# Designing a minibinder against amoebapore C

How does a small protein cover a patch of greasy side chains while satisfying the charged and polar groups around it? That is the problem at this site on amoebapore C, a pore-forming peptide from Entamoeba, where leucines and valines lie beside lysines, a tyrosine and an aspartate.

The target's sequence is: MKLFVLLCVFVLCLASQEKQQDREIPVLCPVCTSLVGKLIDLVLGGAVDKVTDYLETLCAKADGLVETLCTKIVSYGIDKLIEKILEGGSAKLICGLIHAC

The starting binder, of 94 residues, is: NEEEEELQQEVLGFIQLFKLQAIIALDELAEEGEGEETLEELAEIIEEKFEKLKERAREANEEELEEIMEEAADAKEEFIEELEELVEEEEEHQ

Computed backbone of the complex, before any changes:
């Protein structure tokens, strides 16, 4: 039995599990678009270099649904999220990419 | 009821988000050298206001949840305006 193949399949199954319908929290979407909207404002205002620090500070203090959003953002990747904002992604689209919408 | 529970969780999420956003704005001002005691007093006011809103939301019906959501948004705006006034006063002294 090839341990490395099983480990790769296990990791892929964990990622797929996060995409399942019963693990999406519908109430996250409005909270996410509000948060991501603020990030978009930072980027468009020329403060893109502040987005990572803003998110890290906010997420260090987060609980409840905001903590859940933080987990999804970190799993997606803060740099990837910034890239999507720079590409002109809307808050709703970006929140869909991180599985909050 | 499931729809009411979903609205309740949504409102709680927004209250927490608004509180954190206000606290972050306050922390940024503290790094600029404002009086620590004044900023600590504002932080306590922010924490108390939003914690009371969260307690109300946990027992609220749908109509009350909508009112609480508006109060949370207003509270965040009021705190941001207070912080902007503090920044303007510092700029006038420099």
């Amino acid at each position: 039995m090839k341990l490395f193949v099983l480990l790769c399949v296990f990791v892929l199954c964990l990622a797929s599990q996060e995409k399942q319908q019963d693990r999406e929290i519908p109430v996250l979407c409005p909270v996410c678009t509000s948060l991501v909207g603020k990030l978009i404002d930072l980027v468009l205002g020329g403060a893109v270099d502040k987005v990572t620090d803003y998110l890290e500070t906010l997420c260090a203090k987060a609980d409840g649904l905001v903590e859940t959003l933080c987990t999804k953002i970190v799993s997606y990747g803060i740099d990837k999220l910034i890239e999507k904002i720079l590409e002109g992604g809307s808050a709703k689209l970006i929140c869909g990419l991180i599985h909050a919408c | 009821n499931e729809e009411e529970e979903e609205l309740q969780q949504e409102v709680l999420g927004f209250i927490q988000l608004f509180k954190l956003q206000a606290i972050i704005a306050l922390d940024e001002l503290a790094e600029e050298g404002e009086g620590e005691e004044t900023l600590e007093e504002l932080a306590e006011i922010i924490e108390e206001k939003f914690e009371k809103l969260k307690e109300r939301a946990r027992e609220a019906n749908e109509e009350e949840l909508e009112e609480i959501m508006e109060e949370a948004a207003d509270a965040k705006e009021e705190f941001i305006e207070e912080l902007e006034e503090l920044v303007e006063e510092e700029e006038e002294h420099q």

Every structure and outcome here is a computer's prediction, and none is an experimental measurement. The binder lays its first helix across a mostly helical surface of the target. Each round alters the working design, meaning the best one so far, and "position" always refers to the binder.

## Along the first helix

What happens with Q to I at position 9 and I to D at position 23? The pair is predicted to be very damaging. Q9 only grazes the target's V27 and L65, and I23 rests against its K61, yet the variant cannot be placed reliably. Either change could be responsible.

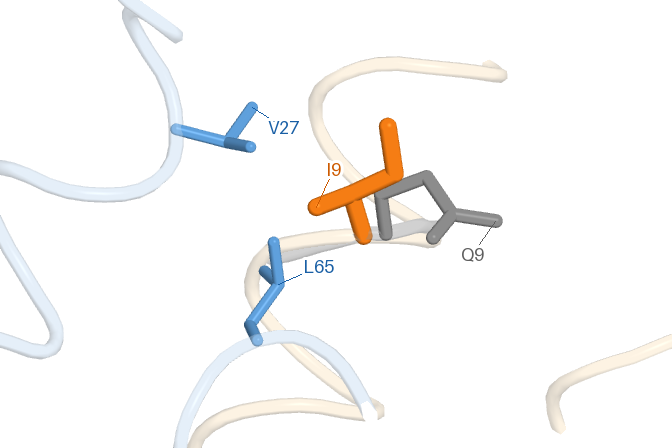
Q to I at position 9 is overlaid on the earlier pose, with the old side chain gray, the new one orange, and target V27 and L65 blue. Only one of the repeated predictions is pictured each time, with dashes for its possible hydrogen bonds; a bond that most other predictions lack is treated as absent in the text.

How about Q to W at position 21? Predicted binding is much weaker. Glutamine hydrogen-bonds to the target's Y54, while tryptophan yields no dependable complex. Its large, rigid ring may be unable to fit or to replace that bond.

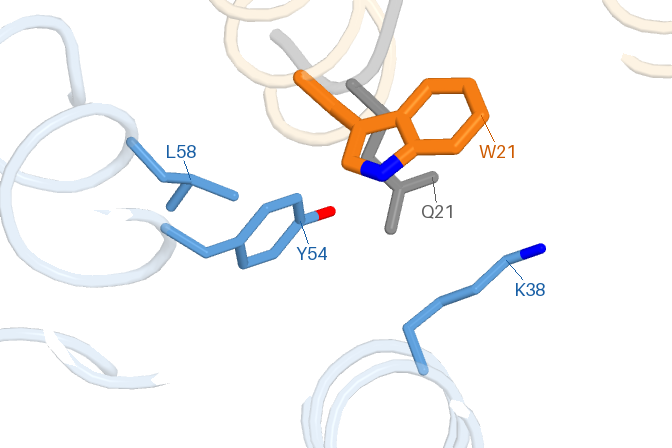
Q to W at position 21 is overlaid on the earlier pose near target K38, Y54 and L58.

What of F to Y at position 14 with L to Q at position 20? This comes out far behind in the prediction, with no settled arrangement. F14 covers the target's P30, V31 and S34, and L20 nestles among its L58, K61, A62 and V66. Both changes bring polar groups to largely nonpolar contacts, which is plausibly costly, but their effects cannot be separated.

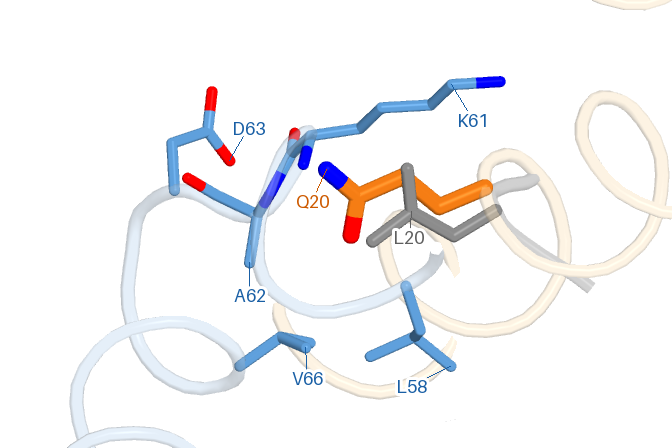
L to Q at position 20 is overlaid on the earlier pose near target L58, K61, A62 and V66.

And L to Q at position 17, alone? It is predicted to be severely damaging. Leucine lies against the target's V31 and L35, and with glutamine the binder's placement becomes uncertain. An amide there would probably give up water without finding a hydrogen-bond partner.

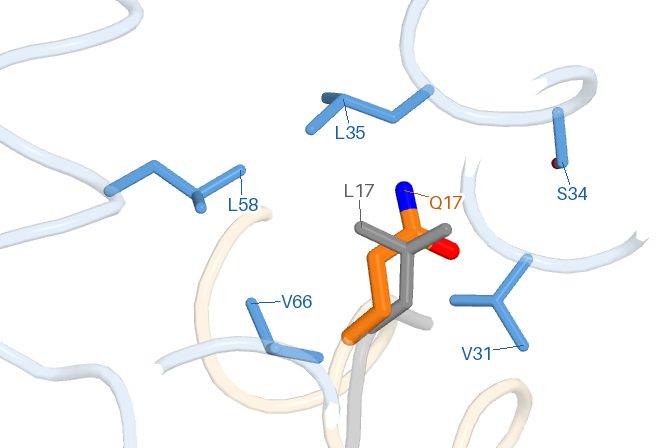
Q replaces L at position 17 on the earlier pose, beside target V31, S34 and L35.

What follows from Q to M at position 9 and Q to Y at position 16? Predicted binding falls sharply. Q16 hydrogen-bonds to D63 in a target loop and leans on the target's V66. Tyrosine may be too bulky for that role, though the variant offers no trustworthy structure and position 9 changes too.

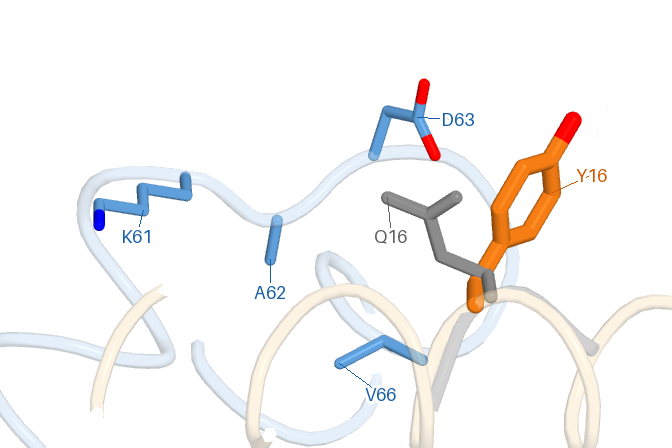
Y replaces Q at position 16 on the earlier pose, beside target D63 and V66.

How does Q to R at position 9 fare with G to N at position 13? The prediction puts it far behind and leaves the complex unresolved. G13 sits just within reach of the target's V31, L65 and V66. Glycine has no side chain, so asparagine might crowd this approach, but the arginine could also be to blame.

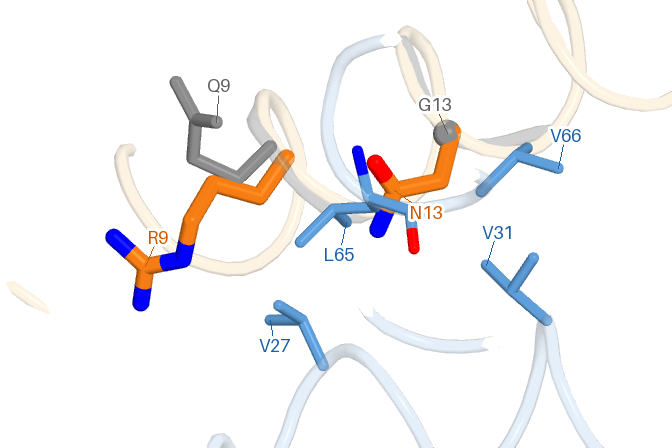
G to N at position 13 and Q to R at position 9 are overlaid on the earlier pose near target V27, V31, L65 and V66.

What about E to M at position 10 and Q to H at position 16? Together they are predicted to be highly damaging. E10 lies against the target's V27 and P30, and Q16 bonds to its D63. Without a credible new complex, the contacts cannot say which change matters.

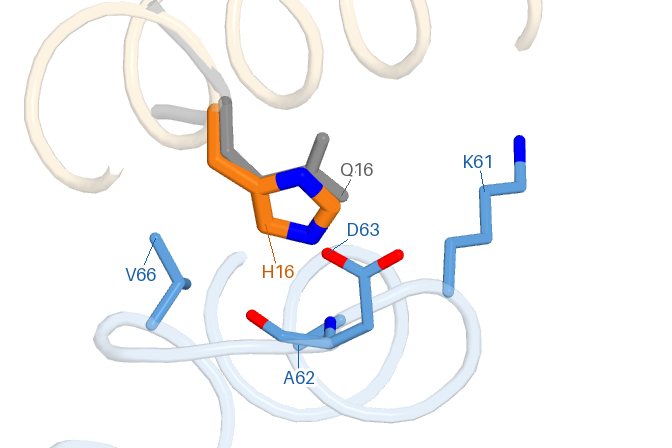
H replaces Q at position 16 on the earlier pose, near target A62, D63 and V66.

What does Q to T at position 16 do by itself? Predicted binding is far weaker, with no clear docking. Threonine can form hydrogen bonds, but it is shorter and less suited to a helix, so it may fail to reach the target's D63 and V66. The starting binder remains the working design.

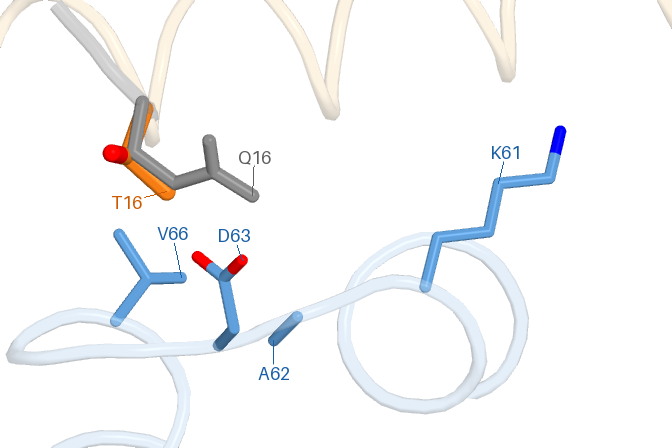
Q to T at position 16 is overlaid on the earlier pose near target D63 and V66.

## The nonpolar patches on the target's helices

Where does I to L at position 24 land? It comes out behind in the prediction. Both isomers touch the target's Y54, T57 and L58, and binder E28 gains a salt bridge to target K50. However, binder L17 loses target V31 and binder L20 loses target V66, suggesting that leucine's different branching nudges the helix out of place.

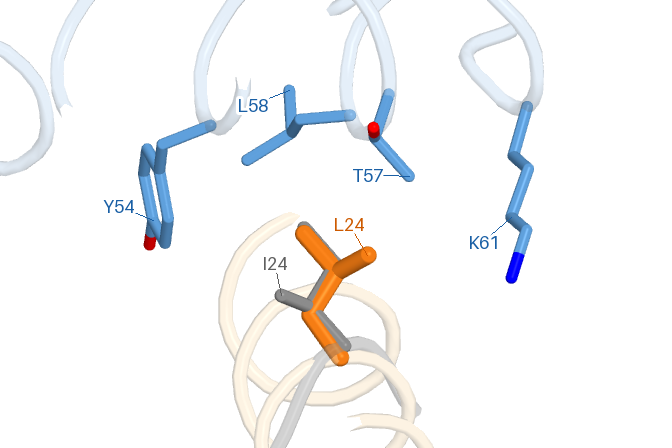
I to L at position 24 appears with target Y54, T57, L58 and K61.

What comes of E to T at position 10 with I to L at position 23? The pair is predicted to be advantageous, and both changes enter the working design. T10 keeps the target's P30 but gives up its V27, L23 only brushes the target's K61 where isoleucine rested, and binder L17 loses target V31. These thinner contacts do not explain the gain, and neither change can claim it alone.

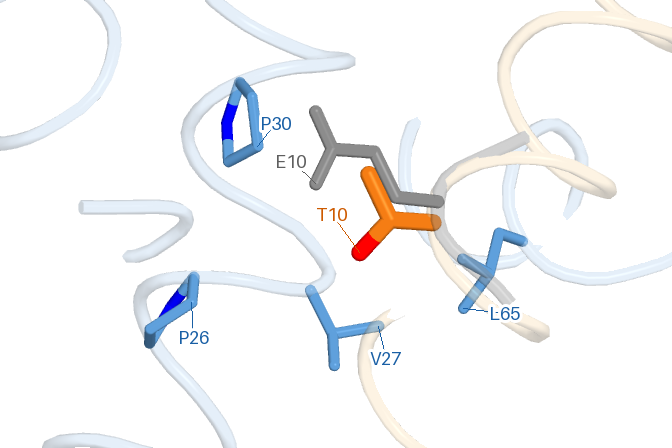
E to T at position 10 appears with target P26, V27, P30 and L65.

What would you expect from L to V at position 17? Predicted binding is much weaker, and the binder finds no reliable seat. Leucine still reaches the target's L35 in the working design, and valine may be too short to do so. Taken with the glutamine result, this suggests that both shape and nonpolar character matter.

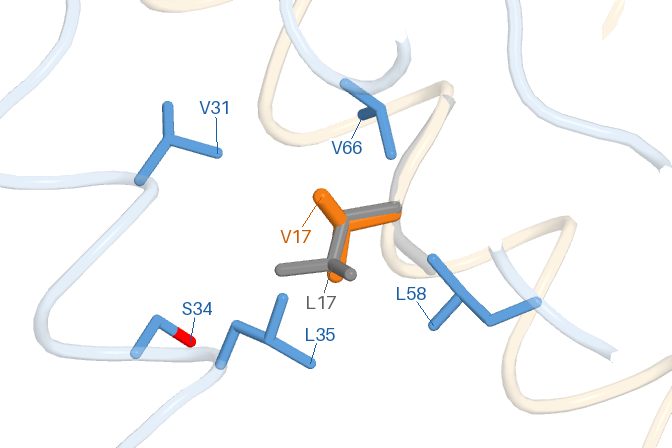
V replaces L at position 17 on the earlier pose, beside target V31 and L35.

How do Q to N at position 9 and F to I at position 14 compare? They come out far behind in the prediction, with no convincing complex. In the working design Q9 now rests on the target's V27, and F14 spans its P30, V31 and S34. Smaller side chains may cover this surface poorly, though the round isolates neither.

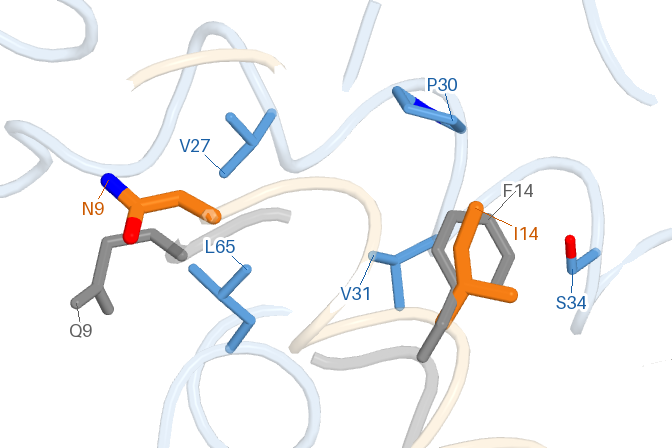
F to I at position 14 and Q to N at position 9 appear with target V27, P30, V31 and S34.

And I to V at position 24? Predicted binding is stronger, so valine joins the working design. It keeps the target's Y54, T57 and L58, while binder L17 regains target V31 and binder D27 loses its salt bridge to target K61. Valine branches near the backbone like isoleucine, unlike leucine, and its smaller size may let the helix settle better.

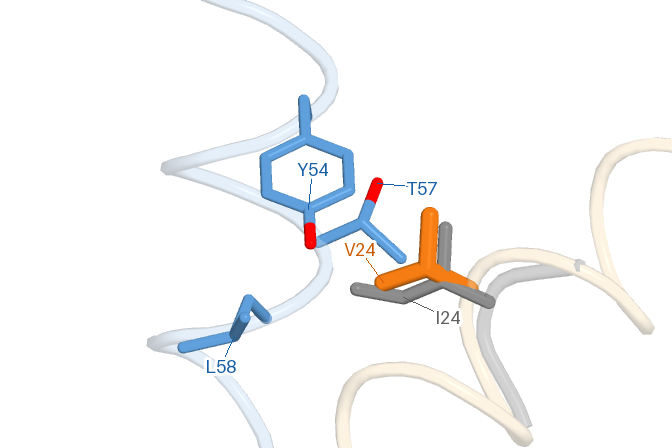
I to V at position 24 appears with target Y54, T57 and L58.

## The rim and the target's loop

What does E to Q at position 6 bring? It is predicted to be tolerated, with essentially no difference, and is not kept. Glutamine retains the target's V27 and adds its P26, so neither the charge nor the extra contact seems to count for much.

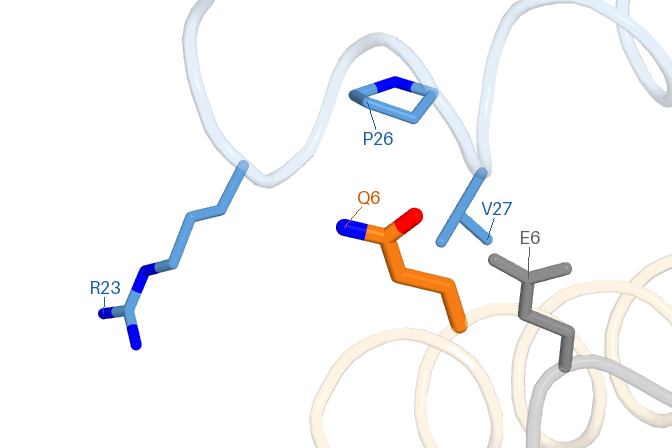
E to Q at position 6 appears with target R23, P26 and V27.

What about D to E at position 27 with E to V at position 90? The pair comes out ahead in the prediction, and both are carried forward. Position 27 touches the target's T57 before and after, while position 90, on the third helix, has no lasting target contact in either form. The contacts leave the gain unexplained, and either change could contribute.

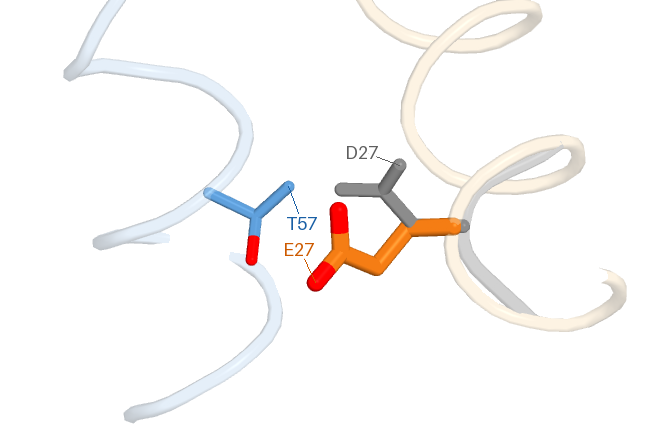
D to E at position 27 appears beside target T57.

How does Q to H at position 16 fare with K to A at position 76? Predicted binding is weaker. Yet histidine keeps the hydrogen bond to target D63 and the contact with V66, and it also presses against D63 and bonds to its backbone. Binder L17 gains target L58 as well, while position 76, on the third helix, makes no stable target contact either way. The added contacts do not account for the loss, which could come from either change.

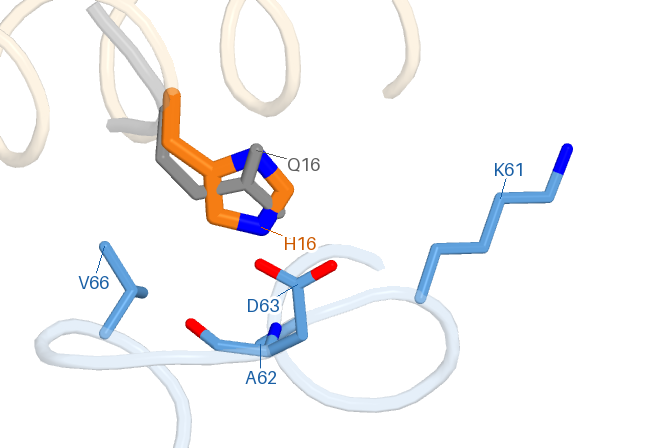
Q to H at position 16 appears with target K61, A62, D63 and V66.

What happens with E to L at position 27? It is predicted to be very damaging. Leucine only skims the target's T57, where glutamate rested, and binder Q9 and L17 lose the target's V27 and V31 respectively. An acidic side chain may suit this edge, near the target's K61, better than a greasy one.

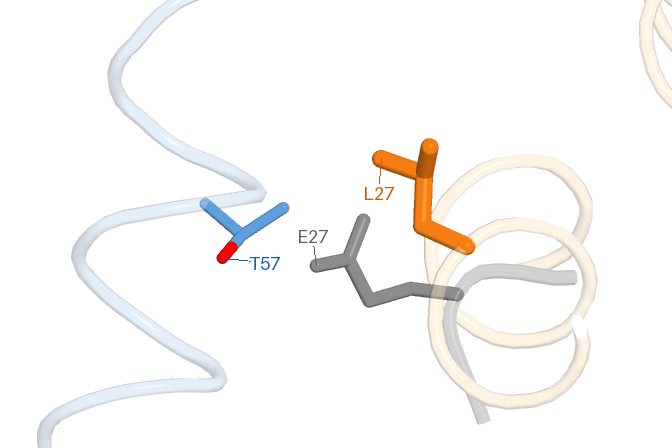
E to L at position 27 appears beside target T57.

## The whole interface

The best design overall carries T10, L23, V24, E27 and V90, and comes out far ahead of the start in the prediction, with a confidently modelled interface.

Its sequence is: NEEEEELQQTVLGFIQLFKLQALVALEELAEEGEGEETLEELAEIIEEKFEKLKERAREANEEELEEIMEEAADAKEEFIEELEELVEEVEEHQ

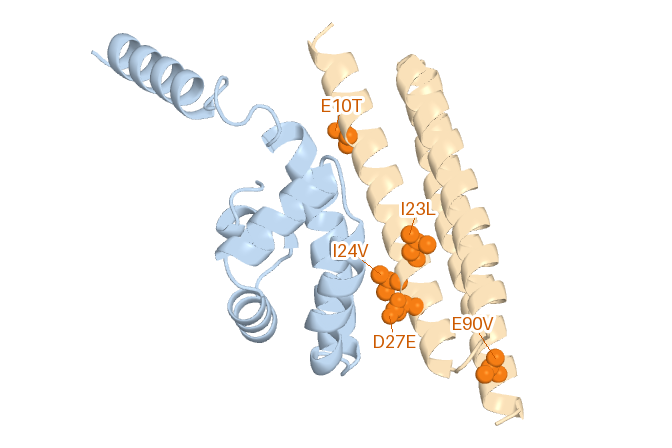
The final complex shows the target in pale blue and the binder in pale orange, with side chains that differ from the start as orange spheres.

So what does this target want? The predictions favor a helix with a nonpolar stripe: F14 over the target's P30, V31 and S34, L17 against its V31 and L35, L20 between its L58 and V66, and a compact V24 beside its Y54, T57 and L58. The evidence is clearest at positions 17 and 24, which are changed singly.

Beside that stripe, they favor glutamines at positions 16 and 21, hydrogen-bonding to the target's D63 and Y54, and an acidic residue at position 27. T10, L23 and the small G13 have support only from paired changes, and position 6 accepts an acid or an amide.

They disfavor a polar or shorter side chain at position 17, threonine at 16, tryptophan at 21, and leucine at 24 or 27. An added salt bridge or hydrogen bond does not guarantee stronger predicted binding, so judge each change by how the whole helix sits.